# Fitting a minibinder to a DinB family protein

An exposed, largely hydrophobic surface poses an awkward chemical problem. A binder has to cover its greasy side chains closely enough to displace water, while accommodating the polar and charged groups around them. Here that surface belongs to a DinB family protein from Cytophagales, and the partner is a helical minibinder of 64 residues.

Target sequence: MQALQNIYKTRENFIRLLNSLDEEAINRIPYGFNNNIIWNFGHIIVTQQLICYKLSSLPMYVDAQMVDSYRKGTKPQGIVSVEEIETFKQMALNTMDQMEEDLKQRRFQQFQPYTAETFGIRLNNFEEAVGFNAVHEAMHLGYALALNKAVLRELQPSS

Starting binder: MARRYSDMTPEERERLIERFEERLEANGGDAAAAFAEFPLDHADEGLDQDAYLMIFWELFQRRR

Predicted complex (target, then binder):
């Protein structure tokens, strides 16, 4: 499934971005923005689980606290530590490995049709959900790259 | 205080789409590069994140 490979690649690139930055940069909300790089990373993990697992009536691999912190409509609530960032990197890879295995085991047997209200798109089946999710994660990586440019400009000592 | 996409008139939405298309052309059709620059270019306008995601999504749908 090409969409699955696209999600893996996006997450690898997002992790590469995170690895290039320190805790301060990852947590910073720069002028003109309403969230930070780490929120966007947590958000793609949570959204993939909601769209692919919850809508398939399967248990998610993220807990309710993670969902409540990073789902659509939330914003950063405080500093995410280096240790927690490393946990998120592992979670991002582990959740995709789990999805690949669940696909091999044919665990995606039913799907609750869902309208993504913000985007005005109806997701009628699992394949449509995975395809939308791949684009959604890429959009959030792109937004994180914009955050990165803004953050690095603000952290330069000679403004 | 951030403006959402739903708070914008159709004319405002189309104007943002046109500006994103200009950024895309300036980047030689590289959508990832254009999208990484676009929120920074409009940082003073008080737009919510969803406005930028919706502009990207709409342009993506038009070019399919």
């Amino acid at each position: 499934m090409q969409a699955l490979q696209n999600i893996y690649k996006t997450r690898e690139n997002f992790i590469r971005l995170l690895n290039s930055l320190d805790e301060e940069a990852i947590n910073r909300i720069p002028y003109g923005f309403n969230n930070n790089i780490i929120w966007n990373f947590g958000h793609i993990i949570v959204t993939q689980q909601l769209i692919c697992y919850k809508l398939s009536s399967l248990p998610m691999y993220v807990d309710a606290q993670m969902v409540d912190s990073y789902r659509k409509g939330t914003k950063p609530q405080g500093i995410v530590s280096v240790e927690e960032i490393e946990t998120f990197k592992q979670m991002a890879l582990n959740t995709m490995d789990q999805m690949e295995e669940d696909l091999k085991q044919r665990r995606f047997q039913q799907f609750q049709p869902y309208t993504a209200e913000t985007f005005g798109i109806r997701l009628n089946n699992f394949e449509e959900a995975v395809g939308f999710n791949a684009v959604h994660e890429a959009m959030h990586l792109g937004y994180a790259l914009a955050l990165n440019k803004a953050v690095l400009r603000e952290l330069q000592p000679s403004s | 205080m951030a403006r959402r996409y739903s708070d914008m008139t159709p004319e405002e939405r189309e104007r943002l789409i046109e500006r994103f298309e200009e950024r895309l052309e300036a980047n030689g059709g590289d959508a990832a590069a254009a999208f990484a620059e676009f929120p920074l270019d409009h940082a003073d306008e008080g737009l919510d994140q969803d406005a930028y995601l919706m502009i990207f999504w709409e342009l993506f749908q038009r070019r399919r």

All structures and binding effects here are computed rather than measured, so they may be mistaken. Each step mutates the baseline, meaning the best design so far, and is compared with it.

## Step 1: E37W+A43Y+Q49A

E37W+A43Y+Q49A is predicted to be strongly deleterious. In the baseline, binder Glu37 on helix 2 forms a salt bridge with target Lys149, and loop residue Ala43 only grazes the target. Binder Gln49, on helix 3, hydrogen-bonds to target Asn35 and Asn40 and rests against Tyr143. The mutations remove a charge and an amide while adding bulky rings. The variant has no reliable placement, and the blame cannot be divided.

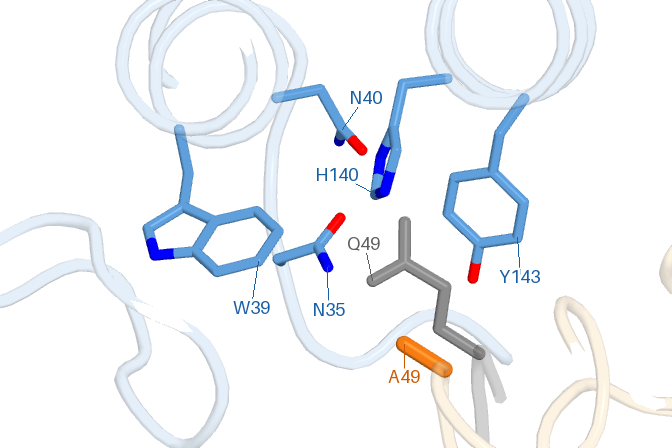
Q49A laid onto the baseline pose near target Asn35, Asn40 and Tyr143, with the old side chain gray, the new one orange and target residues blue. Throughout, dashed lines are the polar contacts of just the one model drawn; a bond that most other predictions lack is treated as absent in the text.

## Step 2: Q49R

With Q49R alone, the design is predicted to bind much worse, and its pose becomes uncertain. Glutamine's amide can both donate and accept hydrogen bonds, which suits the target's asparagines. Arginine is longer, charged and only a donor, so it probably cannot reproduce that pairing.

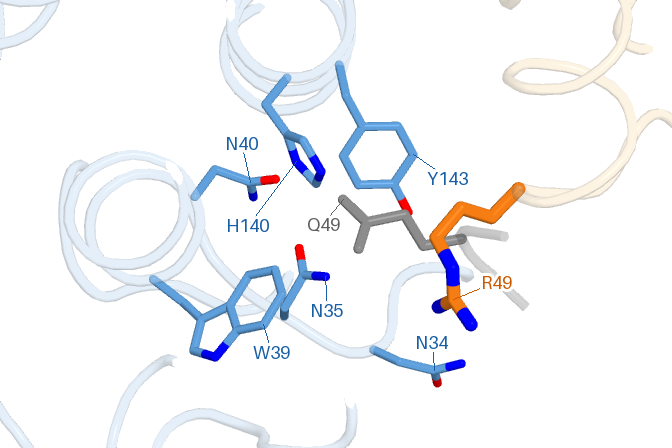
Q49R beside target Asn35, Asn40 and Tyr143.

## Step 3: D44P+L53F

The pair D44P+L53F is predicted to be deleterious. Proline removes the hydrogen bond from binder Asp44 to target Tyr31 and constrains the loop. On helix 3, phenylalanine puts a rigid ring where Leu53 nestles among target Phe119, Met139 and His140. Either could explain why no dependable pose emerges.

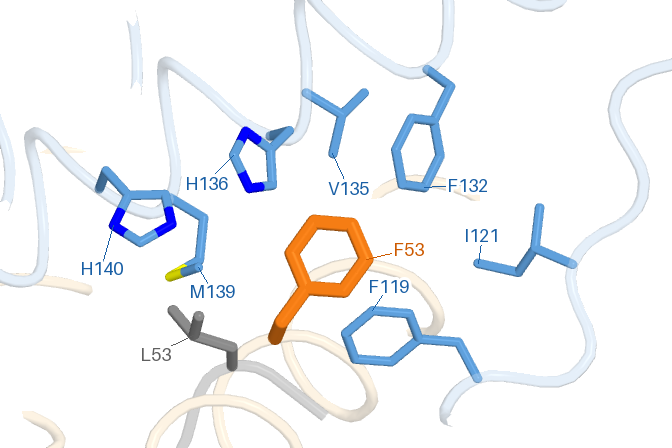
L53F among target Phe119, Met139 and His140.

## Step 4: L40V+Q49R+M54W

Predicted binding is much worse for L40V+Q49R+M54W. Beforehand, binder Leu40 lies against target Lys149 and Ala150, and Met54 against Thr118 and Phe119; the new contacts cannot be modelled with confidence. Since Q49R is damaging by itself, this says little about valine or tryptophan.

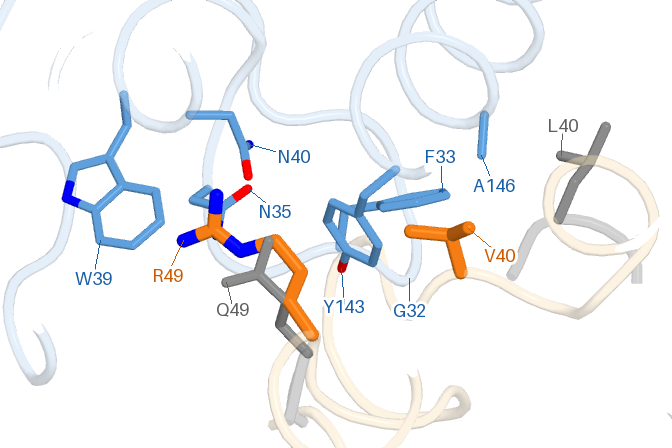
Q49R and L40V laid onto the baseline pose near target Asn35, Asn40, Tyr143 and Ala146.

## Step 5: D44E

D44E is predicted to bind worse. Binder Asp44 hydrogen-bonds to target Tyr31, whereas glutamate hardly reaches it. The charge is unchanged, so the extra methylene may simply put the carboxylate out of position.

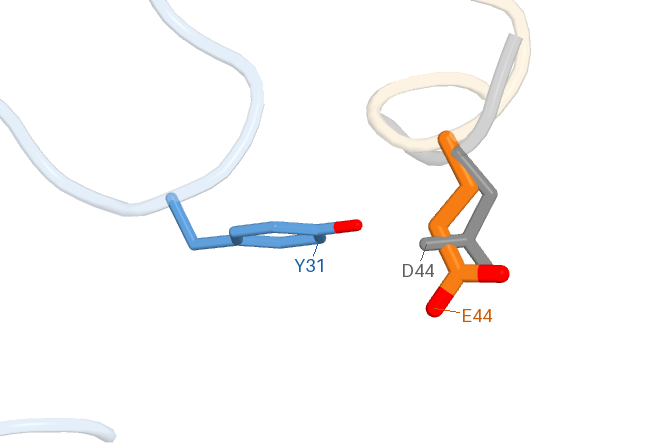
D44E near target Tyr31.

## Step 6: F60Y

Adding a hydroxyl through F60Y is also predicted to be deleterious. Both rings, on binder helix 3, touch target Val135, but binder Phe35 now loses contact with target Met139. The longer side chain may nudge the interface out of register.

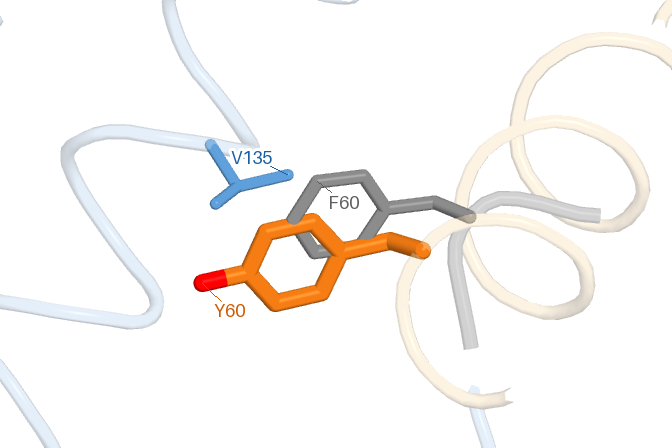
F60Y next to target Val135.

## Step 7: P39I+L40V

P39I+L40V is predicted to be strongly beneficial and becomes the baseline. On binder helix 2, Ile39 keeps proline's contacts with target Phe33, Tyr143 and Ala146. Val40 stays against target Lys149 and trades Ala150 for Ala146. Isoleucine offers more hydrophobic surface and restores a backbone NH to the helix, which plausibly helps, although neither mutation is tested alone.

The effects spread. Binder Ala36 reaches target Ala146, while Asp50 gains a salt bridge to target Lys72 and contact with Thr118. Binder Phe35 leaves target Tyr143, and the Glu37 salt bridge and Asp44 hydrogen bond disappear, suggesting that neither is indispensable.

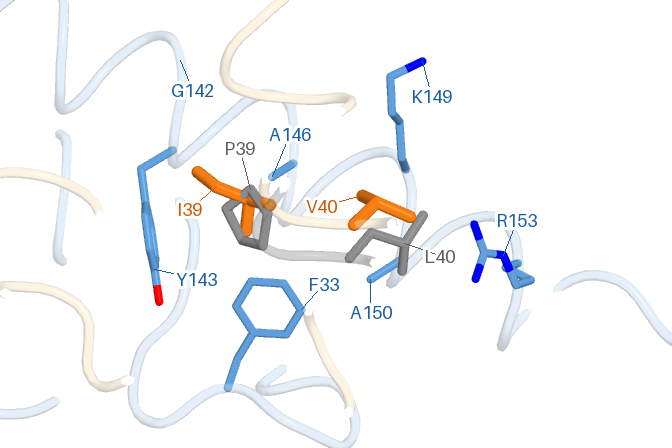
P39I and L40V facing target Phe33, Tyr143, Ala146 and Lys149.

## Step 8: F60H

F60H is predicted to bind better and is carried forward. In the current baseline, binder Phe60 has no lasting contact with the target, while histidine settles against target Val135. Together with the tyrosine result, this suggests that a compact ring suits this edge of the site.

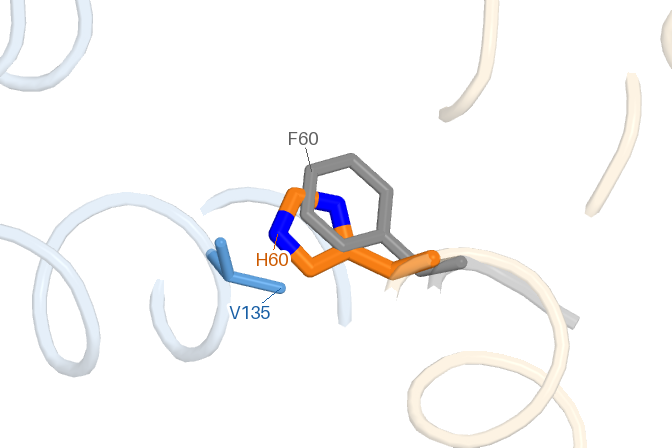
F60H next to target Val135.

## Step 9: A36R+Q49K

The prediction for A36R+Q49K is strongly deleterious. Binder Ala36 sits against target Leu145 and Ala146; arginine keeps only Leu145 and brings positive charge close to target Lys149. Binder Lys49 still touches target Tyr143 but loses the hydrogen bonds to Asn35 and Asn40. Binder Val40 also leaves target Ala146. Repulsion and lost polar pairing could both contribute.

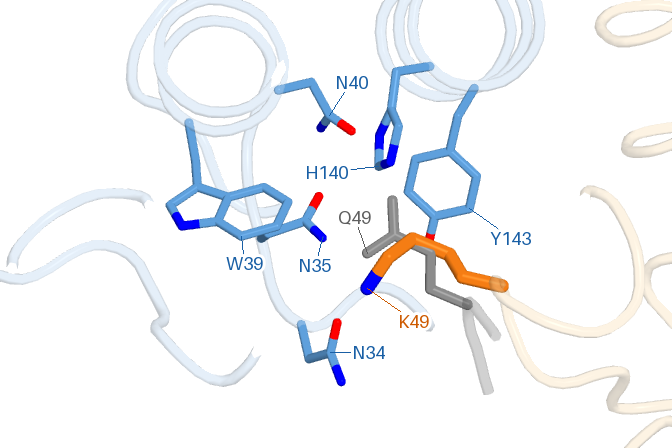
Q49K beside target Asn35, Asn40 and Tyr143.

## Step 10: F56M

On its own, F56M is predicted to bind much worse. Binder Phe56, on helix 3, spans target Val135 and Met139, whereas methionine holds only Val135. A broad, rigid ring apparently covers this patch in a way that a flexible chain cannot.

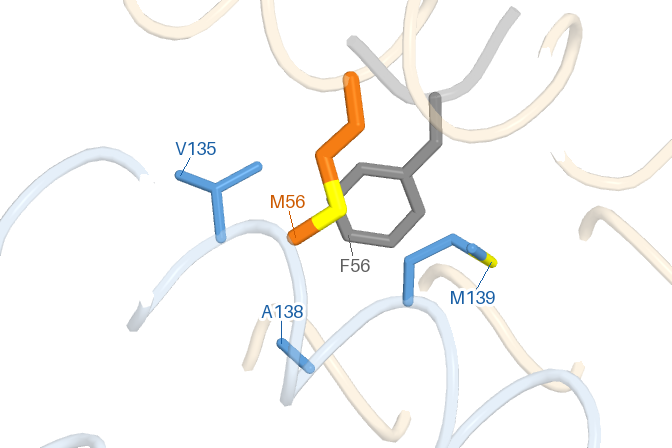
F56M facing target Val135, Ala138 and Met139.

## Step 11: A32E+V40L+D48T

A32E+V40L+D48T is predicted to be beneficial, and all three mutations join the baseline. On binder helix 2, Ala32 touches only target Leu141, while Glu32 extends over Ala138 and Gly142 as well. Its methylenes may supply packing while its carboxylate stays in water. The restored binder Leu40 keeps valine's contacts with target Ala146 and Lys149, and neither residue at loop position 48 engages the target steadily. Glu32 makes the most visible change, but its share of the gain is unknown.

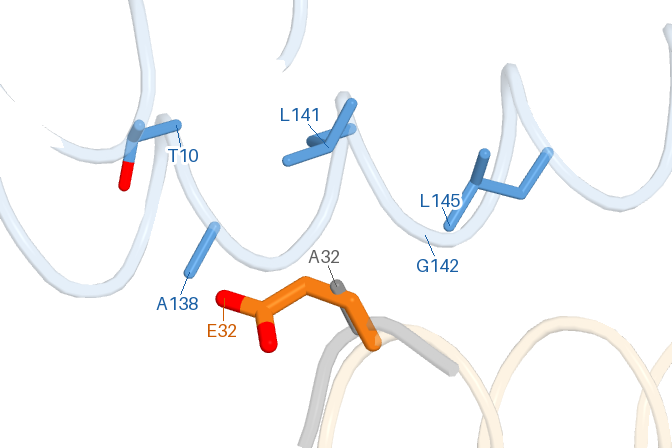
A32E over target Ala138, Leu141 and Gly142.

## Step 12: E32L+F56M

E32L+F56M is predicted to bind worse. Binder Leu32 keeps target Leu141 and Gly142 but loses Ala138, and Met56 covers target Met139 without Val135. New contacts from binder Leu40 to target Phe33 and Ala150, and a hydrogen bond from Asp50 to target Thr118, do not compensate. F56M is already costly alone, so leucine's effect remains unclear.

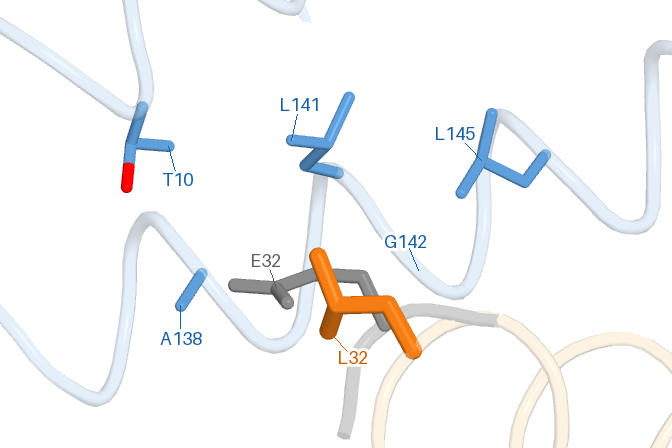
E32L over target Ala138, Leu141 and Gly142.

## Step 13: L40Y+D50Q+F56L

Together, L40Y+D50Q+F56L are predicted to be strongly deleterious. Binder Tyr40 adds contact with target Ala150 and a hydrogen bond to Arg153. Gln50 gives up the salt bridge to target Lys72, instead bonding to the Thr118 backbone and touching Phe119. Leu56 loses target Val135, and binder Glu32 leaves its patch for target Asn13 and Leu145. Removing the Phe56 ring is a likely contributor, though the effects are entangled.

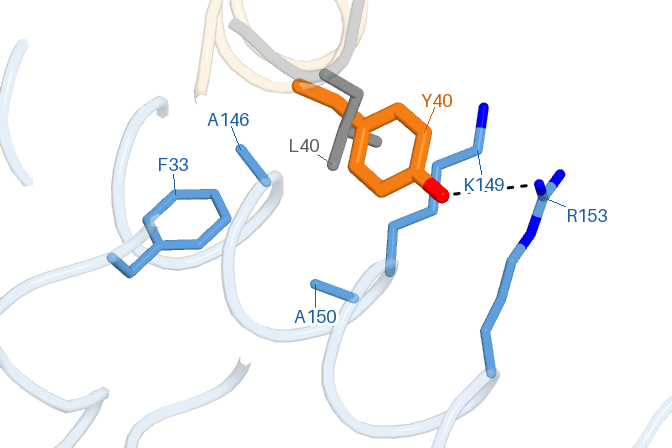
L40Y near target Ala146, Lys149, Ala150 and Arg153.

## Step 14: E32Y

For E32Y, the predicted effect is deleterious. Binder Tyr32 keeps glutamate's contacts and adds target Leu145, while binder Leu40 gains target Ala150. The contacts do not explain the loss; ring bulk or the missing charge may matter.

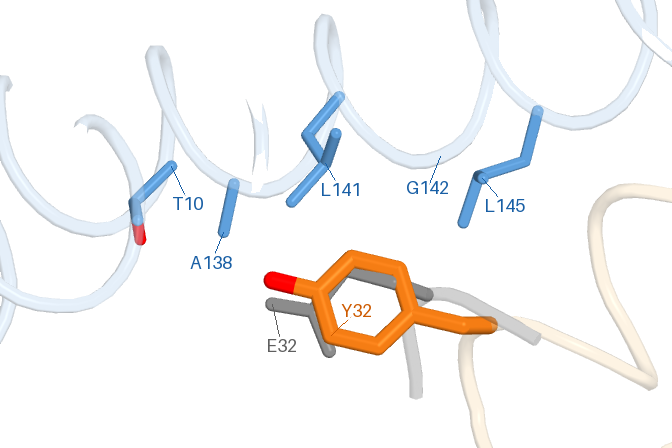
E32Y over target Ala138, Leu141, Gly142 and Leu145.

## Step 15: I55V

I55V is predicted to be neutral, so the baseline stands. Neither side chain at this position on binder helix 3 makes steady contact with the target, which fits the small effect of removing a methyl group.

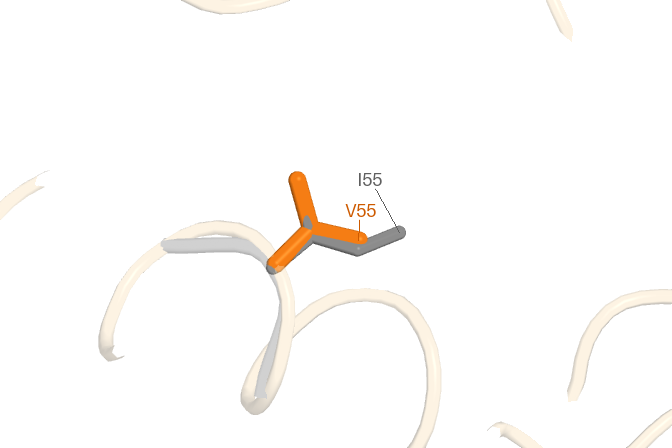
I55V, with no target residue close enough to be drawn.

## Step 16: E37D

Shortening the acid with E37D is predicted to be neutral, and Glu37 stays. Binder Glu37 only brushes target Lys149, whereas aspartate forms a salt bridge with it. An exposed ion pair may gain little, since water already solvates both charges well.

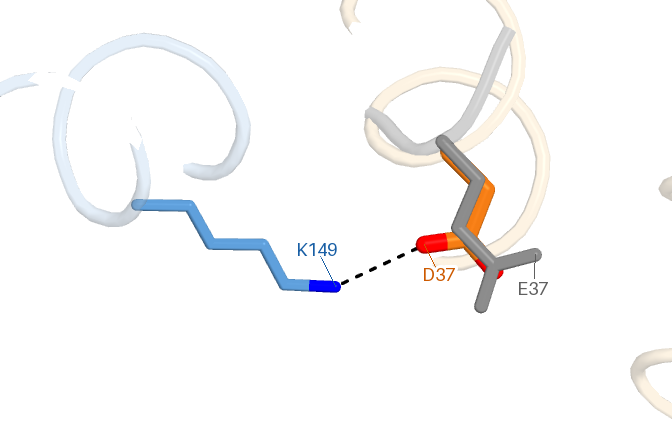
E37D near target Lys149.

## Step 17: L40F

L40F is predicted to bind about as well as the baseline and is not kept. The ring retains target Lys149 and exchanges Ala146 for Ala150 and Arg153. Binder Ala43 gains target Phe33, while Glu32 loses target Gly142. These changes may roughly cancel.

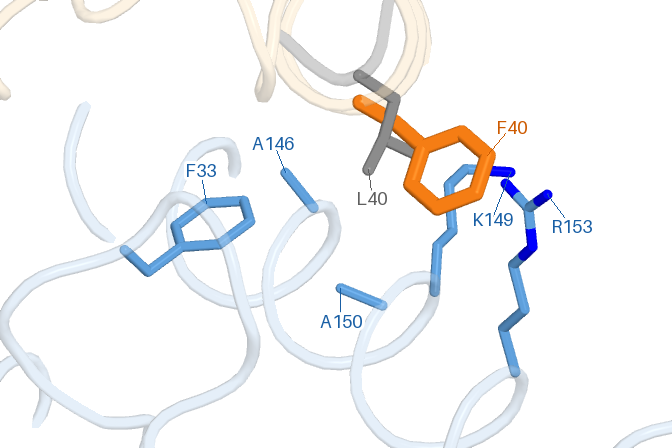
L40F near target Ala146, Lys149, Ala150 and Arg153.

## Step 18: F35Y+L40M

With F35Y+L40M, predicted binding is worse and the pose shifts. On binder helix 2, Phe35 lies across target Met139 and Gly142, but tyrosine touches Ala138 instead. Binder Met40 keeps target Ala146 and loses Lys149, and neighboring Glu32 and Ala36 shed contacts despite gains elsewhere. A hydroxyl may fit poorly on this nonpolar surface, though methionine could share responsibility.

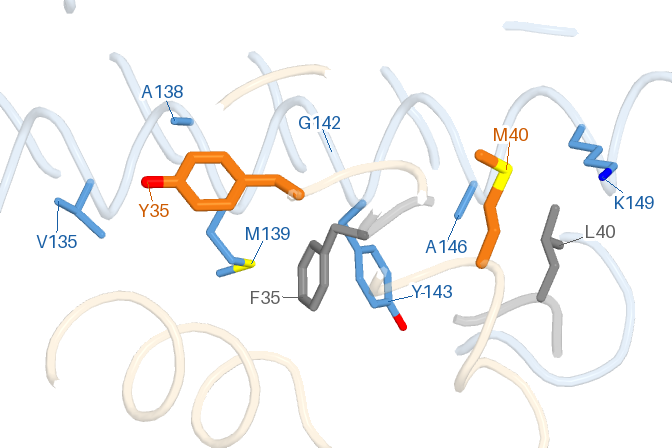
F35Y and L40M along target Ala138, Met139, Gly142, Ala146 and Lys149.

## Step 19: D50G+L53M

D50G+L53M is predicted to be neutral, leaving the baseline unchanged. Binder Gly50 loses the salt bridge to target Lys72 and most of the contact with Thr118. Binder Met53 keeps leucine's partners, target Phe119, Met139 and His140, and adds Tyr143. Either both mutations are mild or they offset each other.

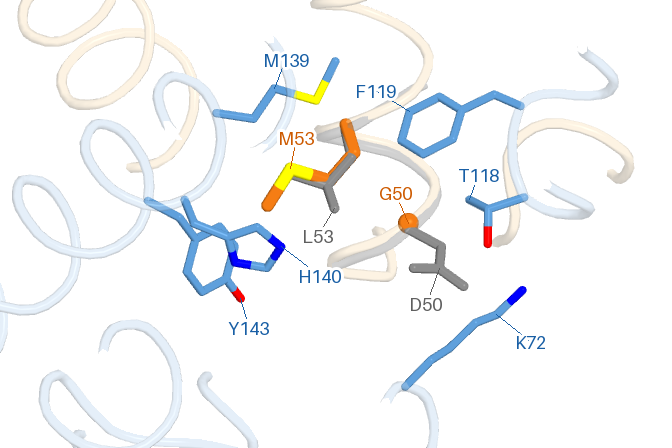
D50G and L53M near target Lys72, Thr118, Phe119, Met139, His140 and Tyr143.

## The resulting design

The best design is the one from step 11, carrying A32E+P39I+D48T+F60H relative to the start. It is predicted to bind much better than the starting binder, with a confidently modelled interface.

Final binder: MARRYSDMTPEERERLIERFEERLEANGGDAEAAFAEFILDHADEGLTQDAYLMIFWELHQRRR

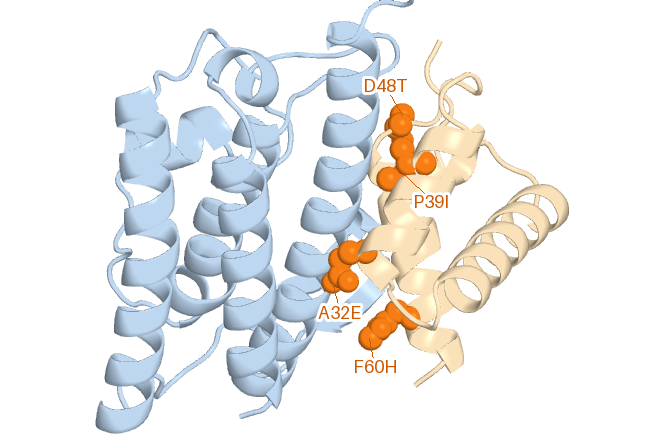
The whole final complex, with the target pale blue, the binder pale orange and side chains that differ from the start as orange spheres.

## What this target wants

The predictions favor a hydrophobic center on binder helix 3. Phe56 should keep its ring over target Val135 and Met139, with leucine, or possibly methionine, at 53. Trp57, never mutated here, lies among target Phe119, Ile121, Phe132, Val135 and Met139. Alongside, Gln49 supplies a neutral amide for target Asn35 and Asn40, and compact histidine is favored at 60.

On binder helix 2, the favored combination is Glu32, Phe35, a small Ala36 and Ile39, lining the target helix from Ala138 to Ala146. Position 40 accommodates several hydrophobic side chains.

The predictions argue against positive charge at binder position 49, tyrosine at 32 or 60, and aliphatic replacements for Phe56. They also suggest caution with arginine near target Lys149. An added salt bridge or extra contact at the rim does not reliably improve predicted binding.